# Side-chain mutations in a minibinder against a DUF1937 domain protein

Target, a bacterial DUF1937 domain-containing protein or one domain of it: MSRPFVYVATPYSKYDGGLDAAFVEACKATAELIRRGIAAYSPIAHTHPVAIHGCIDPLDHDRWMALDAAMMDAASELYVIKMPGWDQSKGVAIEIETFRAAGKPIRFLSWQTLAAEAA

Starting design, a 72-residue minibinder: SAEELVELIARSILYNDGFRLNFRTPAGNPVYFEDEDEEDAARSIRVFLGHMSDEEIDALLNDPEFRAQLAQ

Computed backbone of the complex, before any changes:
């Protein structure tokens, strides 16, 4: 029997600082949730380094969708971290719709509040 | 309408001096908005409501349990 975990949604291609900055910020947000005792999983923290070091196009959405879908199916709740670009991100929109259709809890968190509580 | 729903939710935040609002969609999703200000909350609410049909929005607007949640 699997233990529940949270799926952490952050912008990737729409993040203003570029893909590597999006990856770093996804890691920071996920780390803070982990410090709070939350079993948090970031698809970006997993897939970005795999794409870069495995030489897979990080923007090949169809390829990553199957992996993301499997993890979303397994996750118990969605946390949307409202980093700049979150509301224009197709990936975040797909994640919101997936969890909405599944009847699972969805939580929208302020990036500023998350960062402030890290101290 | 979606804008009516945004206004109801935003007004609830103002009157309760809170930036944490919970409601359930007609499909049963618990949805949480943990925003620091009203403008940020309204944007988050609008984005989420964009995933709902007009029929779902009307169902929420007419749901007394939902309105009770807005009042805390």
């Amino acid at each position: 029997m699997s233990r529940p975990f949270v799926y952490v949604a952050t912008p990737y291609s729409k993040y203003d600082g570029g893909l590597d900055a999006a990856f770093v910020e996804a890691c920071k947000a996920t780390a803070e949730l982990i410090r709070r005792g939350i079993a948090a999983y970031s698809p970006i923290a997993h897939t970005h380094p795999v794409a870069i070091h495995g030489c897979i196009d990080p923007l090949d959405h169809d390829r990553w969708m199957a992996l993301d879908a499997a993890m979303m199916d397994a996750a118990s709740e969605l946390y949307v971290i409202k980093m700049p670009g979150w509301d224009q991100s197709k990936g975040v929109a797909i994640e919101i719709e997936t969890f909405r259709a599944a009847g699972k809890p969805i939580r929208f968190l302020s990036w500023q509040t998350l960062a402030a509580e890290a101290a | 309408s979606a804008e009516e729903l945004v206004e109801l939710i935003a007004r609830s935040i103002l009157y309760n001096d809170g930036f944490r609002l919970n409601f359930r969609t007609p499909a049963g999703n618990p949805v949480y908005f943990e925003d620091e200000d009203e403008e940020d909350a309204a944007r988050s609410i609008r984005v989420f409501l964009g995933h709902m049909s007009d029929e779902e929005i009307d169902a929420l607007l007419n749901d007394p349990e939902f309105r009770a949640q807005l009042a805390q």

## The site

The binder's second strand lies along a target strand, with P30, Y32 and E34 making backbone hydrogen bonds to target I106, F108 and S110. Binder N29 reaches the target backbone at F99, R100 and K104, while binder F33 and F48 rest against target F108.

Alongside, the binder's second helix covers target W86 with S44 and V47, and meets target A93, I96 and E97 through H51. Salt bridges join binder E34 to target R107, D35 to K82, R43 to D87, and E56 to R100.

All structures here are predicted, and every verdict on binding is computed from them rather than measured. Each variant is made from the running best and compared with it. Mutations are always in the binder, and residues numbered 82 or higher belong to the target.

## R43->L + E56->R

Per the model, R43->L + E56->R probably impairs recognition of the target. R43 in the second helix and E56 in the third originally form salt bridges with target D87 and R100. Leucine removes one charge and arginine reverses the other, a plausible cause of the decline. The variant cannot be placed reliably on the target, however, so its contacts are unknown. The starting design remains the running best.

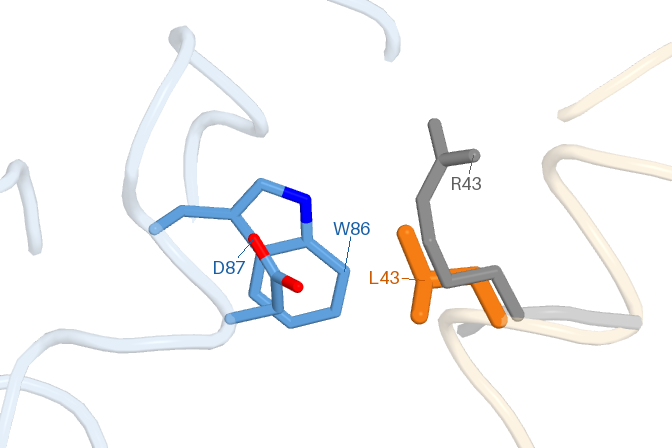
R43->L near target W86 and D87, with the old side chain in gray, the new one in orange and target residues in blue. Each close-up shows one of several predicted models, with close polar atoms joined by dashes; the text follows the consensus of the predictions, so the two can differ.

## R43->L

For R43->L alone, predicted binding shows no real shift. Leucine gives up the salt bridge to target D87 and settles against W86, so nonpolar contact may compensate for the lost charge pair. This points to E56->R as the likelier liability in the preceding variant. The running best keeps R43.

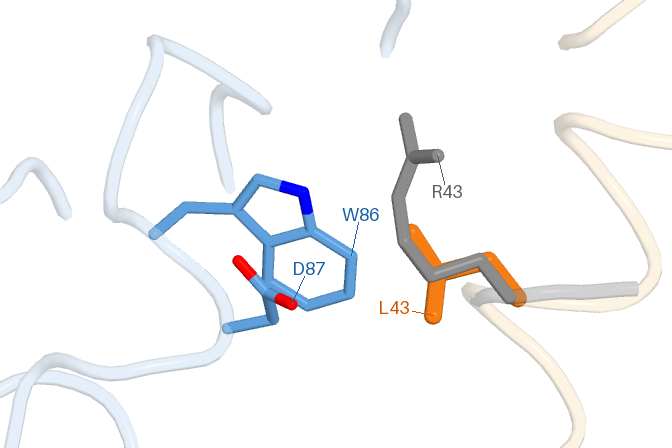
R43->L beside target W86 and D87.

## D35->A

D35->A gives a better predicted binder. At the end of the second strand, alanine loses the salt bridge to target K82 and only grazes that residue. Neighbouring E34 gains a hydrogen bond from its backbone to K82 and changes how it bonds to the backbone of S110, while E36 loses its bond to T113. The local rearrangement may be worth more than the original salt bridge. D35->A is carried forward.

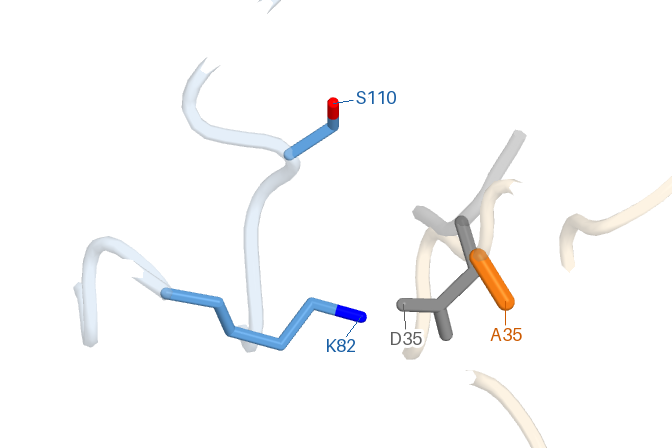
D35->A with target K82 and S110.

## P30->A

P30->A makes predicted binding about the same. Alanine preserves this strand position's backbone hydrogen bonding with target I106 but loses the proline ring's contact with P105, which suggests that the ring contributes little here. The running best keeps proline.

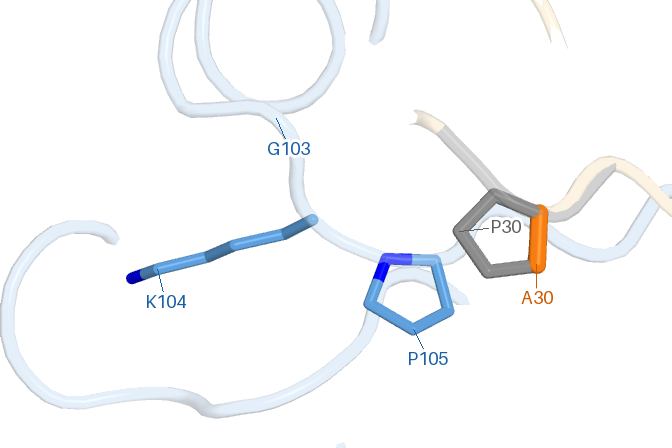
P30->A opposite target G103, K104 and P105.

## N29->Q + F48->Y

In the model, N29->Q + F48->Y probably enhances recognition. The longer amide at strand position 29 still bonds to the target backbone at F99 and K104, gives up the bond at R100, and lies more closely against K104. In the second helix, tyrosine retains contact with F108 but not with I96 or R100, and V31 also leaves F108. These changes, mostly losses, do not readily explain the gain, and neither mutation can be credited alone. Both are carried forward.

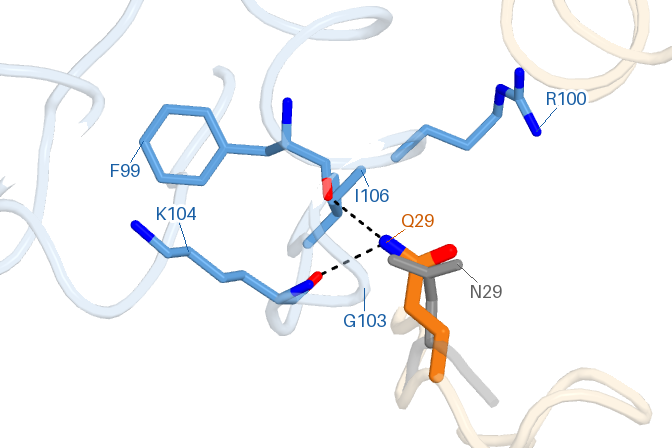
N29->Q among target F99, R100, G103, K104 and I106.

## P30->A + Y32->S

With P30->A + Y32->S, computed binding holds roughly level. Both smaller residues preserve the backbone pairing with the target strand, and serine still touches R107, although it cannot reach L109. Elsewhere, H51 loses contacts with A93, I96 and R100, while R43, Y48 and M52 gain contacts with W86, I106 and R100, respectively. The pairing appears not to need either ring. The running best is unchanged.

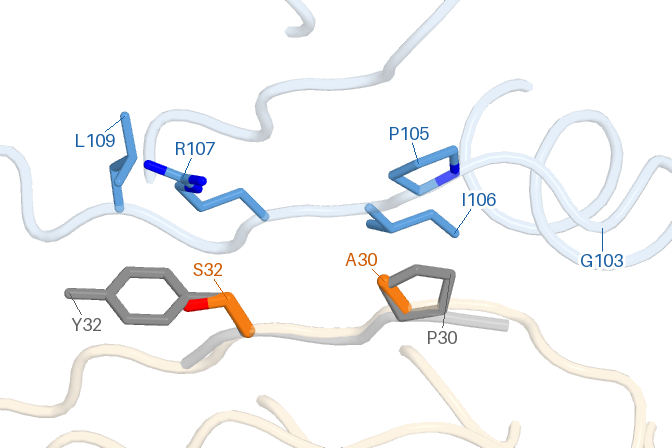
P30->A + Y32->S along target G103, P105, I106, R107 and L109.

## Q29->R + E36->K

Q29->R + E36->K yields a far worse predicted binder. Arginine exchanges glutamine's hydrogen bonds to target F99 and K104 for bonding to the R100 backbone, and brings its positive charge close to that of R100. Loop residue E36, which in the running best bonds to S110 and T113, becomes a lysine that merely brushes Q112. Lost hydrogen bonds and repulsion could both contribute, and the pair is discarded.

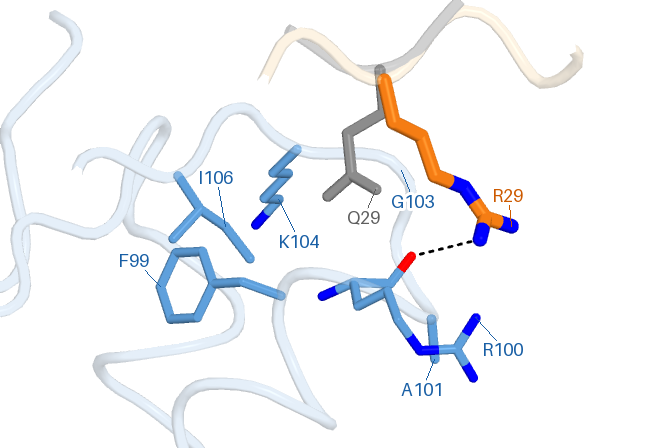
Q29->R with target F99, R100, A101, G103, K104 and I106.

## S12->A + M52->L

S12->A + M52->L makes predicted binding stronger. Position 12, in the first helix, has no persistent target contact as either residue, although alanine generally favors a helix. In the loop after the second helix, leucine lies against target R100, where methionine had no settled partner. Arginine's hydrocarbon stem can accommodate such a nonpolar neighbour. Either effect could underlie the gain, and both mutations enter the running best.

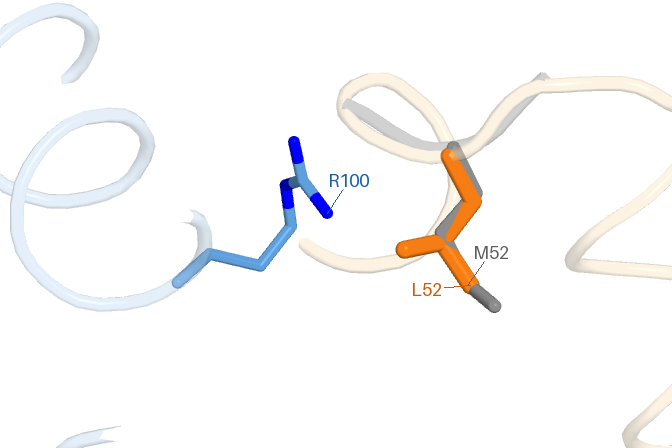
M52->L beside target R100.

## P30->I + D40->W

According to the model, P30->I + D40->W probably impairs recognition severely. Isoleucine keeps proline's contacts with target P105 and I106. In the second helix, D40 forms a salt bridge with K82 in the running best, and tryptophan replaces this with bulk against K82 and W86. Q29 and R43 also lose close contact with K104 and D87, respectively. Removing the lysine's charge partner is a plausible cause, although isoleucine may share the blame. Neither mutation is kept.

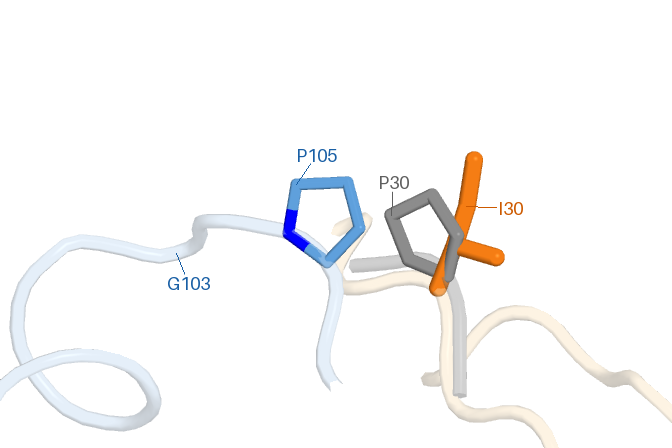
P30->I opposite target G103 and P105.

## E36->D + L52->R

For E36->D + L52->R, the predicted direction of binding is downward. The shorter acid at loop position 36 preserves the hydrogen bond to target S110. Arginine at 52 still touches R100 but sets like charges together, and H51 draws away from A93 and I96. Repulsion seems the likelier explanation, and the running best stands.

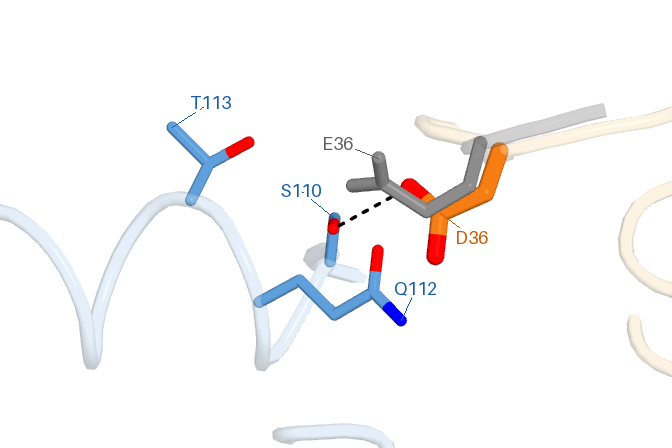
E36->D near target S110, Q112 and T113.

## E36->D + E56->R

E36->D + E56->R produces a worse binder in the prediction. Aspartate again holds target S110, while the mutation in the third helix turns a salt bridge with R100 into an encounter between positive charges. E36->D is not isolated, but arginines at 29, 52 and 56 all accompany declines, suggesting that R100 tolerates positive neighbours poorly. The pair is set aside.

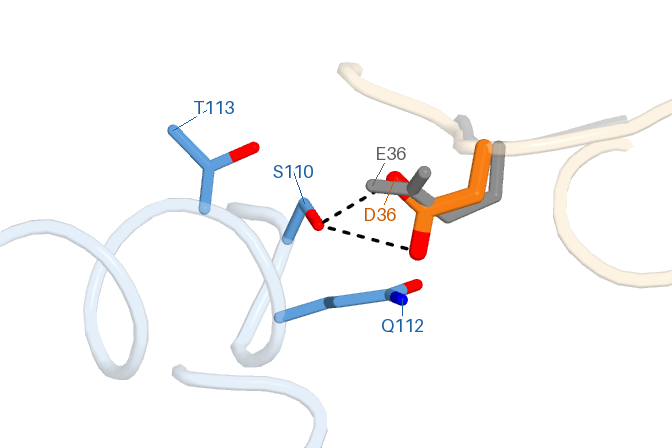
E36->D with target S110, Q112 and T113.

## F33->W

F33->W makes modelled binding weaker. The larger ring on the second strand still meets target F108, and V31 gains contact with the same residue. The contacts therefore do not explain the loss, though the indole may fit the available space less well. Phenylalanine stays.

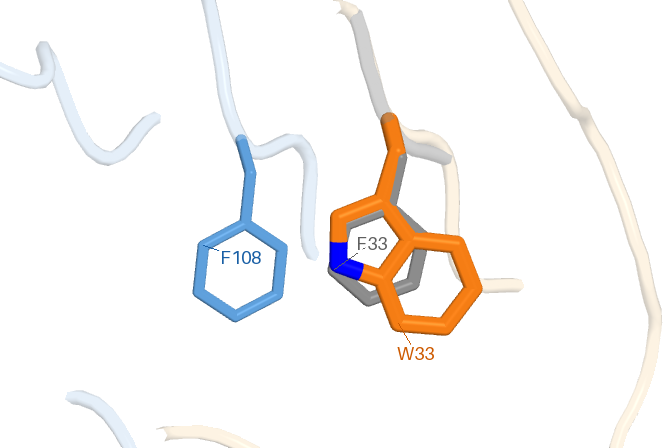
F33->W against target F108.

## P30->K + Y32->V

The model indicates that P30->K + Y32->V probably impairs recognition. Backbone pairing survives, but the new lysine and binder R20 both lie near the like charge of target R107. Valine loses tyrosine's contact with L109, E34 loses its bond to the S110 backbone, and L52 leaves R100. Since serine at 32 also gives up L109 in a variant that holds level, repulsion is the more persuasive inference. Neither mutation is adopted.

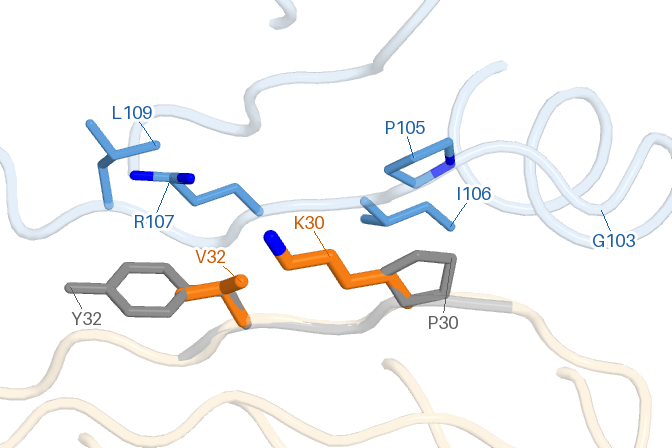
P30->K + Y32->V along target G103, P105, I106, R107 and L109.

## F33->Y

With F33->Y, computed binding moves downward. Tyrosine maintains contact with target F108. Elsewhere, V31 gains F108 and Y48 gains R100, while Q29 fits less closely against K104. No clear cause emerges from these shifts, although placing a hydroxyl in nonpolar surroundings may carry a cost. The running best retains F33.

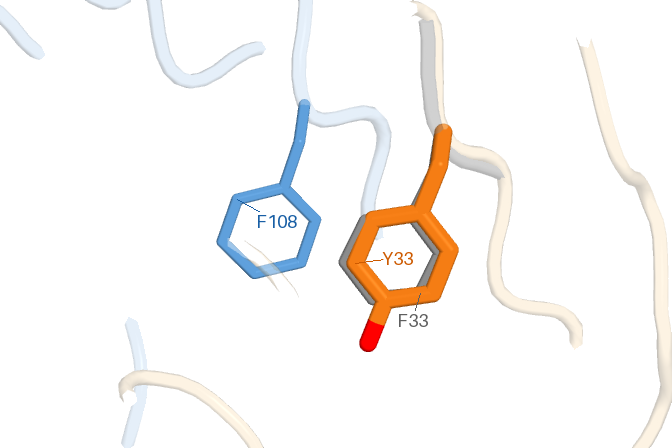
F33->Y against target F108.

## P30->A + E36->D

P30->A + E36->D is predicted to give a better binder. Alanine keeps both the contact with target P105 and the backbone pairing with I106. Aspartate retains the bond to S110 and adds contact with Q112. As P30->A alone is neutral in an earlier background, the shorter acid may suit this loop, but the gain could also depend on the combination. Both mutations are carried forward.

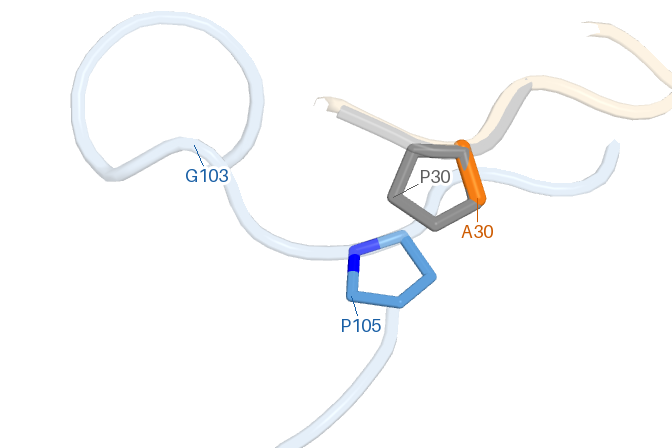
P30->A beside target G103 and P105.

## A10->V + Y32->S

A10->V + Y32->S makes expected binding stronger. Position 10, in the first helix, makes no lasting target contact before or after. Serine at 32 preserves backbone pairing with I106 and F108 and contact with R107, but loses L109, while E34 settles against S110. The contacts offer little explanation, and valine may act indirectly through the binder's fold. The pair joins the running best with its contributions unresolved.

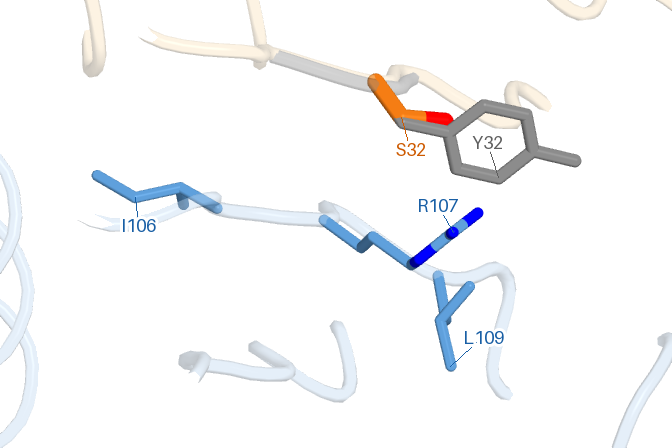
Y32->S with target I106, R107 and L109.

## F33->L

Per the model, F33->L probably causes a large loss of recognition. Leucine still touches target F108, as V31 now does, but Q29 loses close contact with K104 and D36 with Q112. Together with the tryptophan and tyrosine results, this suggests that position 33 needs the size and flat, nonpolar shape of phenylalanine. The mutation is dropped.

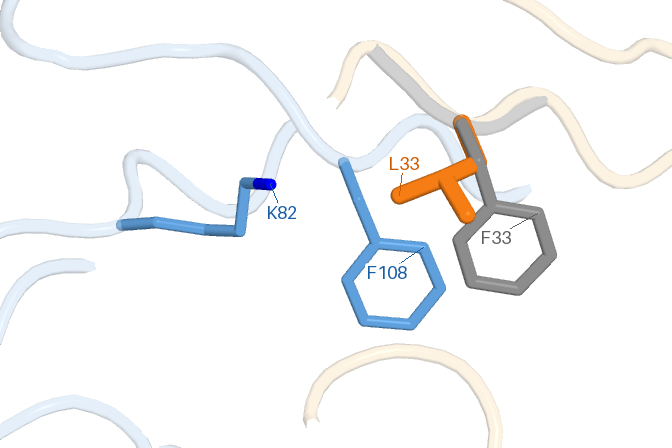
F33->L near target K82 and F108.

## F33->L + S44->T

For F33->L + S44->T, predicted binding falls below that of the running best. Leucine again meets target F108. In the second helix, threonine keeps serine's hydrogen bond to K82 and contact with W86, and adds packing against K82 and F108. The decline is smaller than with F33->L alone, so the added methyl may partly fill space left by the ring. Its value alongside F33 is untested, and neither mutation is kept.

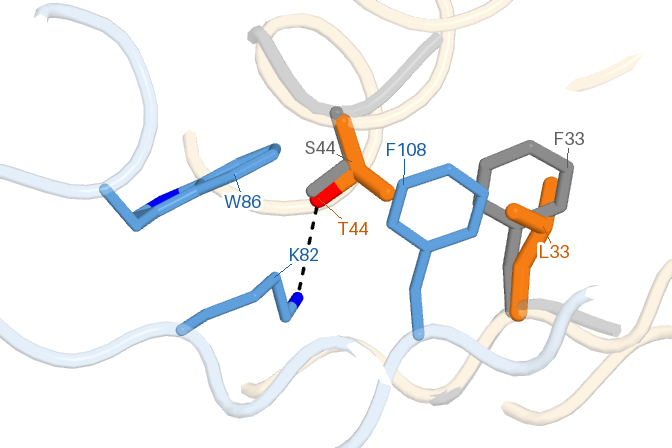
F33->L + S44->T with target K82, W86 and F108.

## The final design

The overall best is the variant that adds A10->V + Y32->S. It also carries D35->A, N29->Q + F48->Y, S12->A + M52->L and P30->A + E36->D. Its predicted binding is far better than that of the starting design, and its interface is modelled with confidence.

Final sequence: SAEELVELIVRAILYNDGFRLNFRTPAGQAVSFEADDEEDAARSIRVYLGHLSDEEIDALLNDPEFRAQLAQ

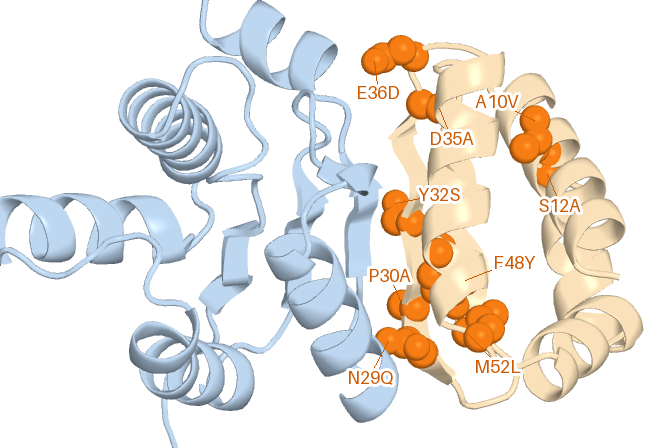
The whole final complex, with the target in pale blue, the binder in pale orange and side chains that differ from the start as orange spheres.

## What this target wants from a binder

The predictions favor a binder strand that pairs with target I106 and F108 through the backbone at positions 30, 32 and 34. Small side chains suffice at 30 and 32, whereas position 33 prefers phenylalanine against F108 to every replacement tried. At the ends of this strand, the favored design has glutamine at 29 bonding to the target backbone and aspartate at 36 bonding to S110. Alanine is preferred to aspartate at 35.

On the second helix, the favored arrangement offers target K82 an acid at 40 and a small hydroxyl side chain at 44. V47 covers W86, Y48 meets F108, and H51 lies against A93, I96 and E97, although positions 47 and 51 are untested by mutation. Position 43 accepts either arginine or leucine. Around target R100, the predictions favor leucine at 52 and glutamate at 56.

The main feature to avoid appears to be added positive charge near target R100 and R107, at binder positions 29, 30, 52 and 56. Variants that put lysine at 36 or tryptophan at 40 also fare poorly in the predictions. All of these warnings come from paired mutations, so the overall pattern is firmer than the verdict on any one position.